# A minibinder against the helix and strands of a nitrate reductase

A helical tryptophan, flanked by leucines and lying beside a set of strands, was the most distinctive residue of this site on nitrate reductase from Methylobacterium. The sequence used may represent one domain of the protein.

Target: MAFVTLKDWRRRLAANAPHSAALKARLTPMLELGPNDCLSVSEISCGDPDCSDIETVVLVMRAGEQSRAVHIFRALREVDDADLAAACAEERQRRSAQLP

Starting 83-residue minibinder: SNEDYEEEAEDIAMLTAVADRVGEYSEENGTKYTKEKFLDIVERNYDRAVEFFRERLPYRKSPKEVAEIGIEFMKEVKEDEEN

The predicted pose of the binder on its target:
């Protein structure tokens, strides 16, 4: 646990709950996820003294596939439509590369 | 390094997915294994949690299965704490 503090993680989960729920609701149809798929959206800050960056990580867990994480280098509340479109495009590209 | 940060960020995202599913499952079924209890246990047992879930989550997991795996972790830790 060198770069992220657990107290910051829990605080961000609580503070961001409505925004993360809204992003999940938007991403679900964009990624064509069904009821057997899982999606998480987490805001993660760099805990390293040399780093003050913040990011949003979208973890896509499709049934029967390996999980894939897409990194959006913005605070969760600052994620915009272009960021979401880019994240979905990246997930689709990585998924396509893993399928025969 | 950037690789260590990215790995830790993805581990946290994984734990967030489990926490969310545990919370939803608890609200739907009224179990005592709440999201807050999960977060409490993970906070005390972070490295153990990462190892446990990395082994169990890469394949074929529905929201219910993710929640059940999270509950399984909590039961295992509580048994150890009681002995």
């Amino acid at each position: 646990m060198a770069f992220v503090t657990l107290k910051d993680w829990r605080r961000r989960l609580a503070a961001n709950a409505p925004h993360s729920a809204a992003l999940k609701a938007r991403l679900t149809p964009m990624l064509e996820l069904g009821p057997n798929d899982c999606l998480s959206v987490s805001e993660i800050s760099c805990g390293d003294p040399d780093c003050s960056d913040i990011e949003t990580v979208v973890l896509v867990m499709r049934a029967g596939e390996q999980s894939r994480a897409v990194h959006i280098f913005r605070a969760l509340r600052e994620v915009d439509d272009a960021d979401l479109a880019a994240a979905c495009a990246e997930e689709r590209q990585r998924r396509s590369a893993q399928l025969p | 390094s950037n690789e260590d940060y990215e790995e830790e960020a993805e581990d946290i995202a994984m734990l967030t997915a489990v926490a969310d599913r545990v919370g939803e499952y608890s609200e739907e079924n009224g179990t005592k294994y709440t999201k807050e209890k999960f977060l409490d246990i993970v906070e005390r047992n972070y490295d153990r949690a990462v190892e446990f879930f990395r082994e169990r989550l890469p394949y074929r997991k529905s929201p219910k299965e993710v929640a059940e795996i999270g509950i399984e972790f909590m039961k295992e830790v509580k048994e150890d704490e009681e002995n």

All structures and effects on binding described here were computed by a prediction model, not measured at the bench.

At the start, the binder's first helix lay across that tryptophan, Trp9, and the target's strand residues Ile44 and Val57. Its second helix presented Glu36, Asp40 and Glu43 to target Arg10.

## The first two helices along Phe3, Trp9 and Arg10

The first trial, Asp4Met with Asp40Gln, was predicted to be neutral. Methionine rested against target Phe3 as the aspartate had, while glutamine stayed in contact with target Arg10 but gave up the salt bridge. Neither change was kept.

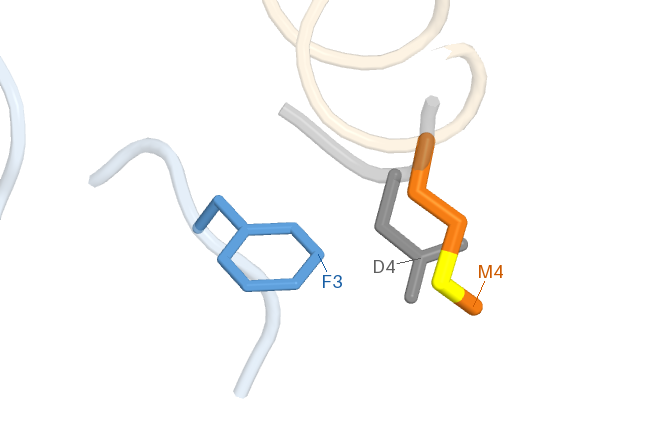
Asp4Met beside target Phe3, with the old side chain in gray, the new one in orange and the target in blue. Throughout, dashed lines are the polar contacts of just the one model drawn; the description keeps to bonds found in a majority of the models.

Ile12Leu increased predicted affinity and became the working design. Both isomers touched target Val4, Trp9 and Ile44, while binder Tyr5 gained contact with Val4 and binder Val42 lost Trp9. Moving the branch point away from the backbone may have improved the fit, and leucine generally suits a helix better.

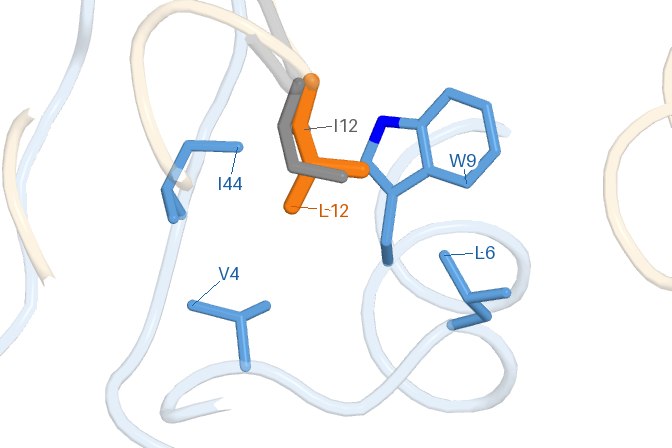
Ile12Leu among target Val4, Leu6, Trp9 and Ile44.

Asp4Asn, Ala17Glu and Asp20Glu together gave a poorer predicted binder and were dropped. Asn4 let go of target Phe3, and Glu20 preserved the salt bridge to target Lys24. Where alanine had only grazed the surface, Glu17 pressed against target Cys38, Ser40 and Met61, possibly at the cost of partly burying a charge.

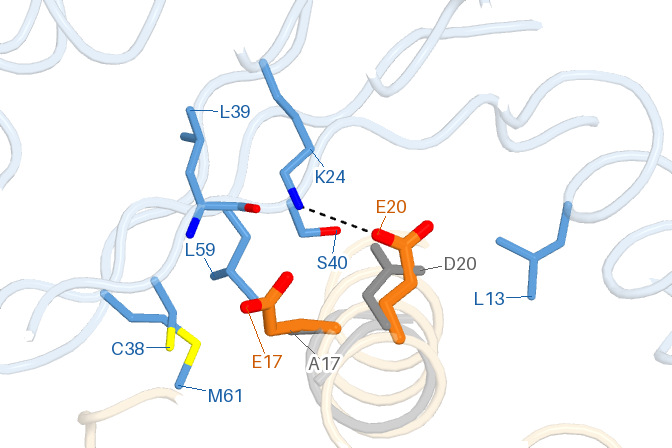
Ala17Glu and Asp20Glu near target Lys24, Cys38, Ser40 and Met61.

With Glu43Tyr and Leu57Lys, predicted affinity decreased sharply. Glu43 had formed a salt bridge with target Arg10, and Leu57 had lain against target Met61. Neither replacement could be placed reliably, so the loss of those interactions was only a possible explanation.

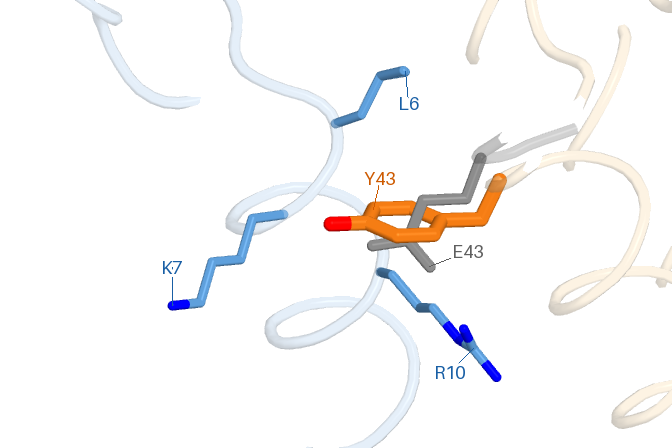
Glu43Tyr with target Leu6, Lys7 and Arg10.

The combination of Leu12Lys, Asp40Tyr and Tyr59Trp was predicted to diminish binding greatly. Lys12 still reached target Trp9 and Ile44 but lost Val4, and its charge probably suited this hydrophobic patch badly. Tyr40 forfeited the salt bridge to target Arg10, and Trp59 only brushed target Glu65 and Gln66, so all three could have contributed.

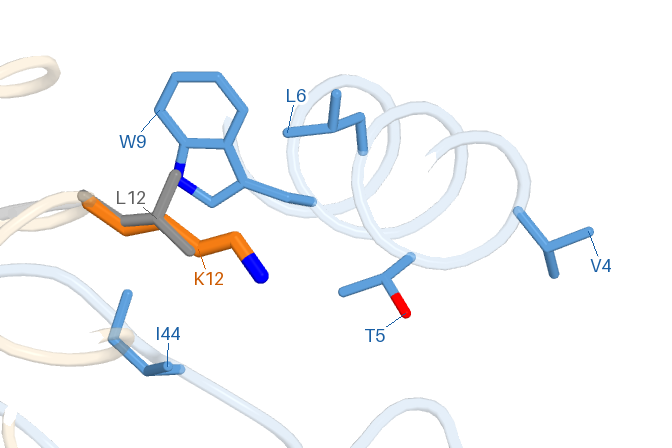
Leu12Lys among target Val4, Leu6, Trp9 and Ile44.

## The strand face around Ile44 and His71

Ala9Val, Asp20Glu and Arg60Pro were predicted to boost binding, and all entered the working design. Alanine had touched only target Ile44, whereas valine also reached Glu55 and Val57. Glu20 kept the bridge to target Lys24, and Pro60, like the arginine, made little contact. Fuller packing on the strands or a stiffer binder loop could have explained the gain.

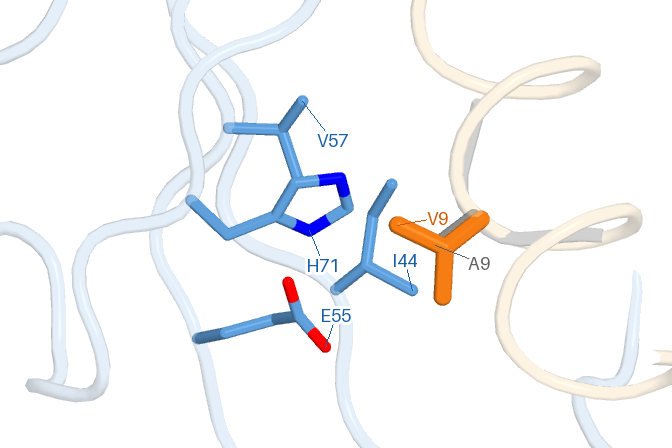
Ala9Val with target Ile44, Glu55, Val57 and His71.

A trial of Glu6Arg, Glu20Asn and Pro60Glu left predicted affinity about level and was not adopted. Arg6 removed a like-charge approach to target Glu55 but lost a hydrogen bond to target His71, and Glu60 met target Gly64. Asn20 surrendered the bridge to target Lys24, which binder Glu24 took over, perhaps in compensation.

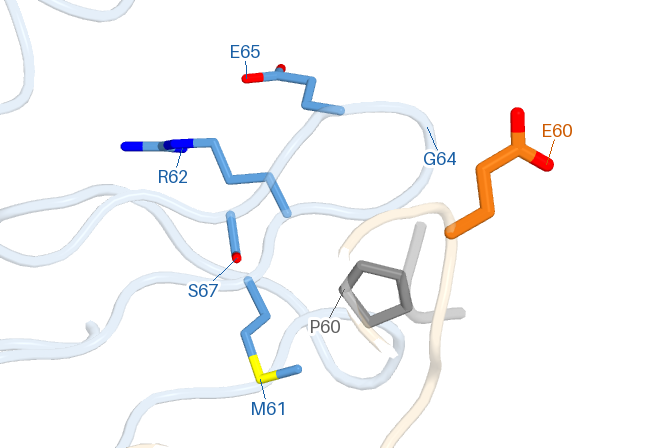
Pro60Glu near target Met61, Arg62, Gly64 and Glu65.

Val9Asp with Val66Thr made a far poorer predicted binder. Asp9 still touched target Ile44 but put a carboxylate next to target Glu55, and binder Glu10 lost its hydrogen bond to target His71. Repulsion seemed the likeliest cause, since Val66 had been marginal to the interface, although threonine there might have disturbed the binder's own packing.

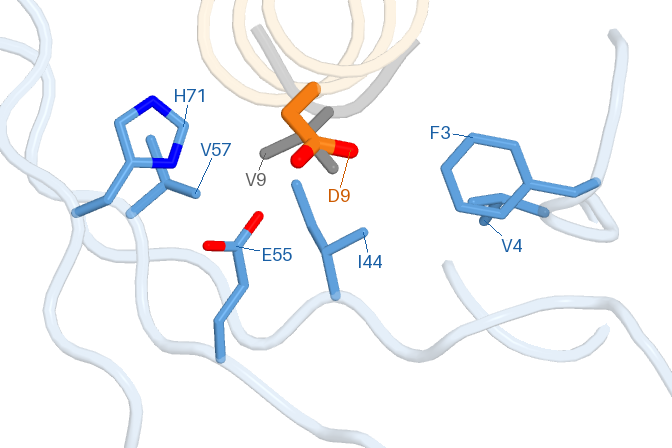
Val9Asp beside target Ile44, Glu55, Val57 and His71.

Taken together, Glu10Ser, Leu12Gln and Leu39Phe were predicted to be strongly deleterious. Ser10 lost the glutamate's hold on target Ala69 and His71. Gln12 brought a polar amide against target Trp9 and Ile44 and no longer reached Met1 or Val4, while Phe39 kept the leucine's partners. Binder Glu8 now bonded to target His71, suggesting that the first helix had shifted.

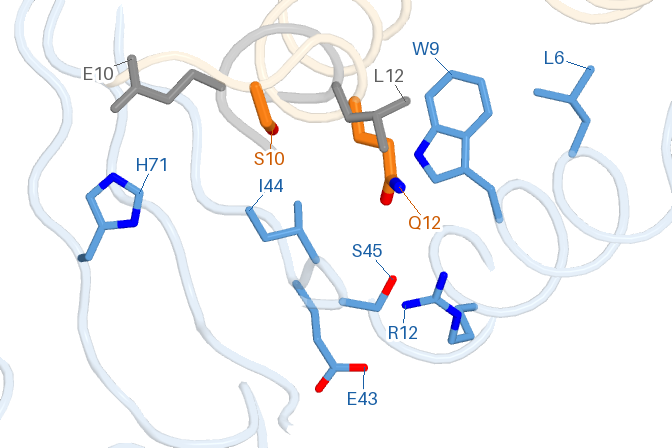
Leu12Gln and Glu10Ser with target Leu6, Trp9, Ile44 and His71.

Predicted affinity fell steeply with Ala13Leu and Leu39Phe. Alanine had sat against target Val57, its backbone hydrogen-bonded to target Ser40. Leucine added target Trp9 and Leu59 but lost that bond, and binder Glu10 parted from target His71, as though the larger residue had wedged the helix away. Phe39 also exchanged target Trp9 for Leu6, so the cause was not isolated.

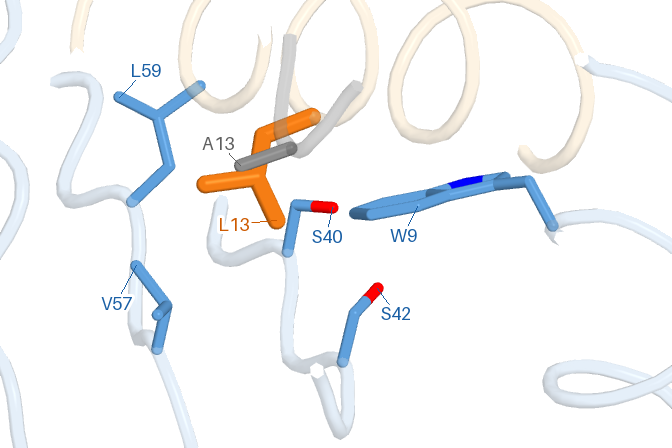
Ala13Leu among target Trp9, Ser40, Val57 and Leu59.

## The middle of the first helix and the target's N-terminus

Thr16Ile with Lys61Glu produced a better predicted binder, and both were carried forward. Threonine had hydrogen-bonded to target Trp9 and Ser42; isoleucine instead packed against both and against target Leu13, a reasonable match for that partly nonpolar surface. Binder Leu12 also gained target Leu6. Glu61, like the lysine, stayed at the fringe, and the contacts did not settle which change mattered.

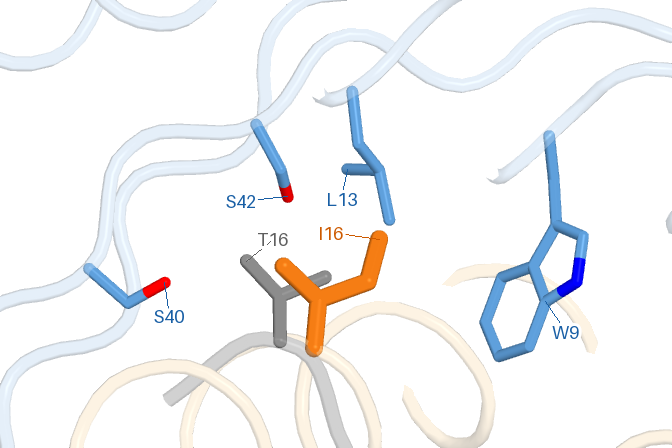
Thr16Ile with target Trp9, Leu13, Ser40 and Ser42.

Glu8Met, Val9Ala and Leu57Lys decreased predicted affinity. Glu8 had hydrogen-bonded to the backbone of target Ala2, Phe3 and Val4, a grip that methionine did not reproduce. Ala9 retained target Ile44 but lost Glu55 and His71, while binder position 57 remained peripheral. Either loss on the first helix could have been responsible.

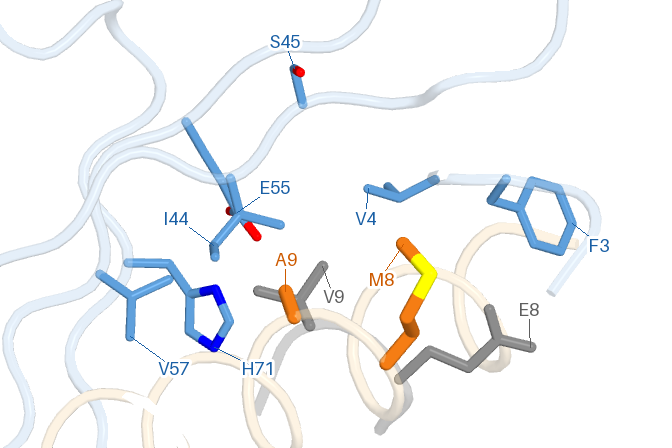
Glu8Met and Val9Ala near target Phe3, Val4, Ile44, Glu55 and His71.

The set Ile16Thr, Arg21Gln and Glu79Ala was predicted to be neutral and was set aside. Thr16 recovered its hydrogen bonds to target Trp9 and Ser42. Gln21 stayed on target Cys38 and removed a positive charge near target Lys24, with no evident net benefit. Binder position 79 had no lasting contact in either form.

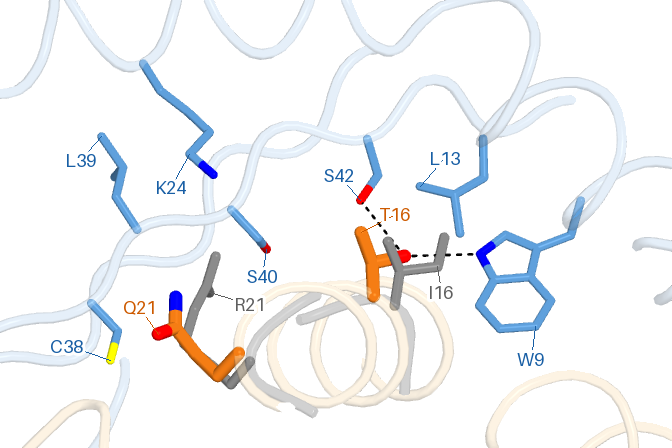
Ile16Thr and Arg21Gln with target Trp9, Lys24, Cys38 and Ser42.

Pairing Ala13Leu with Asp40Glu was predicted to diminish binding severely. Leucine touched only target Val57, as alanine had, and Glu40 lost the bridge to target Arg10. Binder Tyr5 and Glu8 each shed a hydrogen bond to the target backbone. Two large losses sharing Ala13Leu pointed to a shortage of room, although that change was never tested alone.

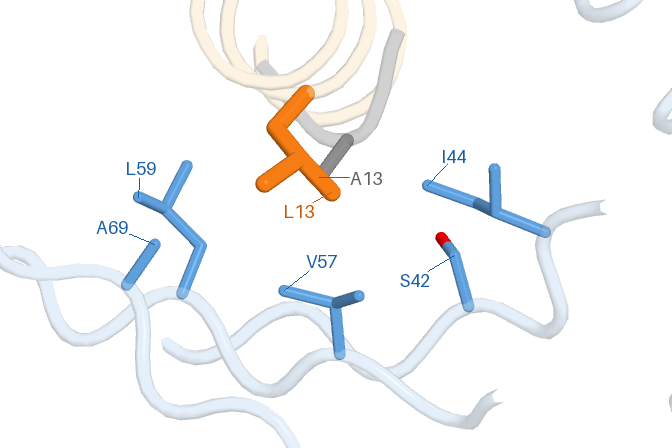
Ala13Leu facing target Ser42, Ile44, Val57 and Leu59.

## The rim of the interface and the pocket beside Trp9

Tyr46Pro and Pro58Glu made little difference to predicted affinity and were not retained. Pro46 largely gave up the tyrosine's contacts with target Met1 and Leu6, while binder Asp47 gained a hydrogen bond to the Met1 backbone. Binder position 58 kept its bond to target Ser67, which ran between backbones and so was presumably tolerant of a new side chain.

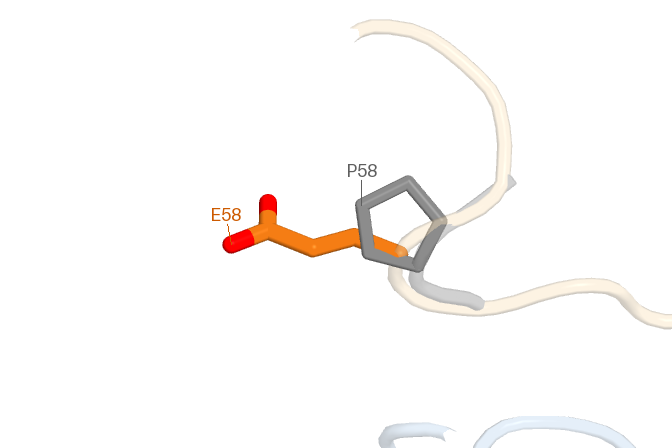
Pro58Glu, with no target residue near enough to be drawn.

On its own, Glu36Asp was predicted to be neutral, and Glu36 stayed. The shorter residue replaced a salt bridge to target Arg10 with a backbone hydrogen bond. Binder Asp40 and Glu43 probably supplied enough countercharge.

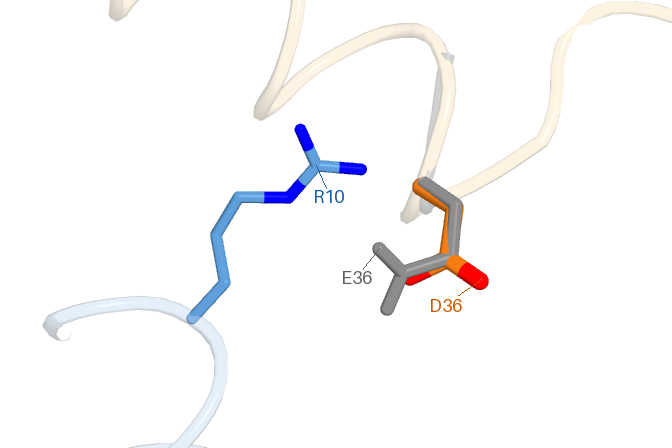
Glu36Asp beside target Arg10.

The single change Pro63Ile was predicted to be deleterious. Proline had rested on target Asn36 and Cys38; isoleucine touched target Asp37 and Cys38 and made a main-chain hydrogen bond with Asn36, while binder Val9 lost target His71. These contacts did not clearly explain the decrease. Proline's rigidity may have helped to shape the binder's fourth helix.

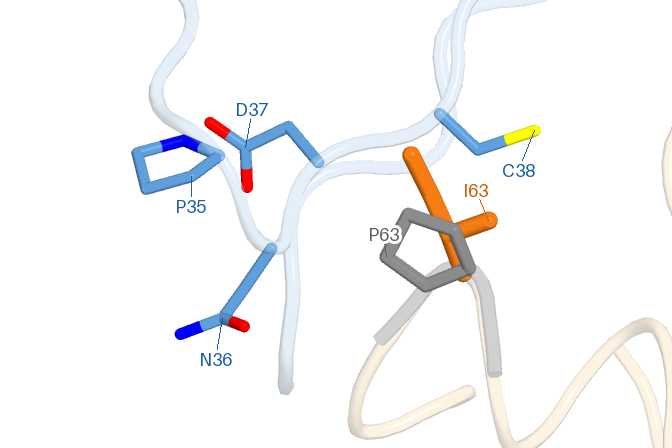
Pro63Ile next to target Pro35, Asn36, Asp37 and Cys38.

Ile16Thr alone left predicted affinity essentially unchanged, and the working design kept isoleucine. Hydrogen bonds to target Trp9 and Ser42 again replaced nonpolar packing, so the two arrangements appeared comparable. The earlier gain from Thr16Ile with Lys61Glu therefore could not be credited to isoleucine alone.

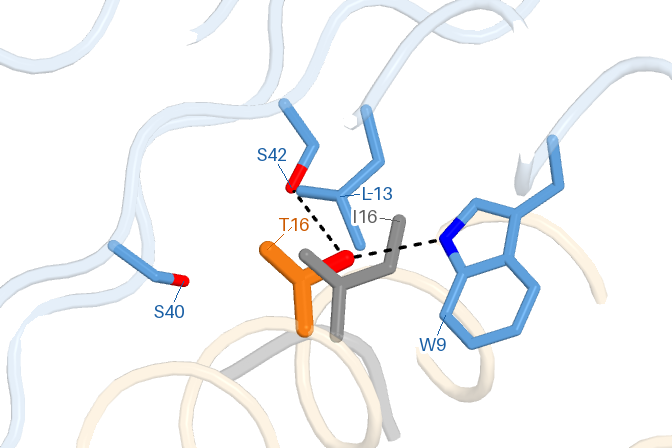
Ile16Thr with target Trp9, Leu13, Ser40 and Ser42.

## The whole interface

The best design carried Ala9Val, Ile12Leu, Thr16Ile, Asp20Glu, Arg60Pro and Lys61Glu. It was a far better predicted binder than the start, with a confidently modelled interface.

Final design: SNEDYEEEVEDLAMLIAVAERVGEYSEENGTKYTKEKFLDIVERNYDRAVEFFRERLPYPESPKEVAEIGIEFMKEVKEDEEN

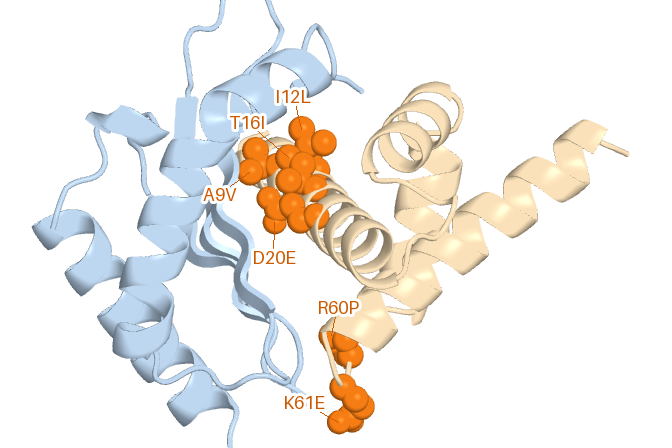
The final complex, with the target in pale blue, the binder in pale orange and the side chains that differ from the start as orange spheres.

The predictions favored a first helix with a closely fitted nonpolar face: valine at 9 against target Ile44, leucine at 12 against target Leu6, Trp9 and Ile44, and a small alanine at 13 over target Val57. Position 16 accepted either isoleucine or threonine. Around this core, binder Tyr5 and Glu8 held the target's N-terminal segment, Glu10 bonded to target His71, and Pro63 rested on target Asn36 and Cys38. On the second helix, Leu39 and Val42 covered target Trp9 while acidic side chains surrounded target Arg10, where the bridge from either position 36 or 40 appeared dispensable.

The predictions disfavored designs with an acid at binder position 9 or 17, a charged or polar residue at 12, a bulky one at 13, or isoleucine in place of Pro63, as well as those that gave up Glu8, Glu10 or Glu43. Apart from Pro63Ile, these cautions were inferred from changes made in combination.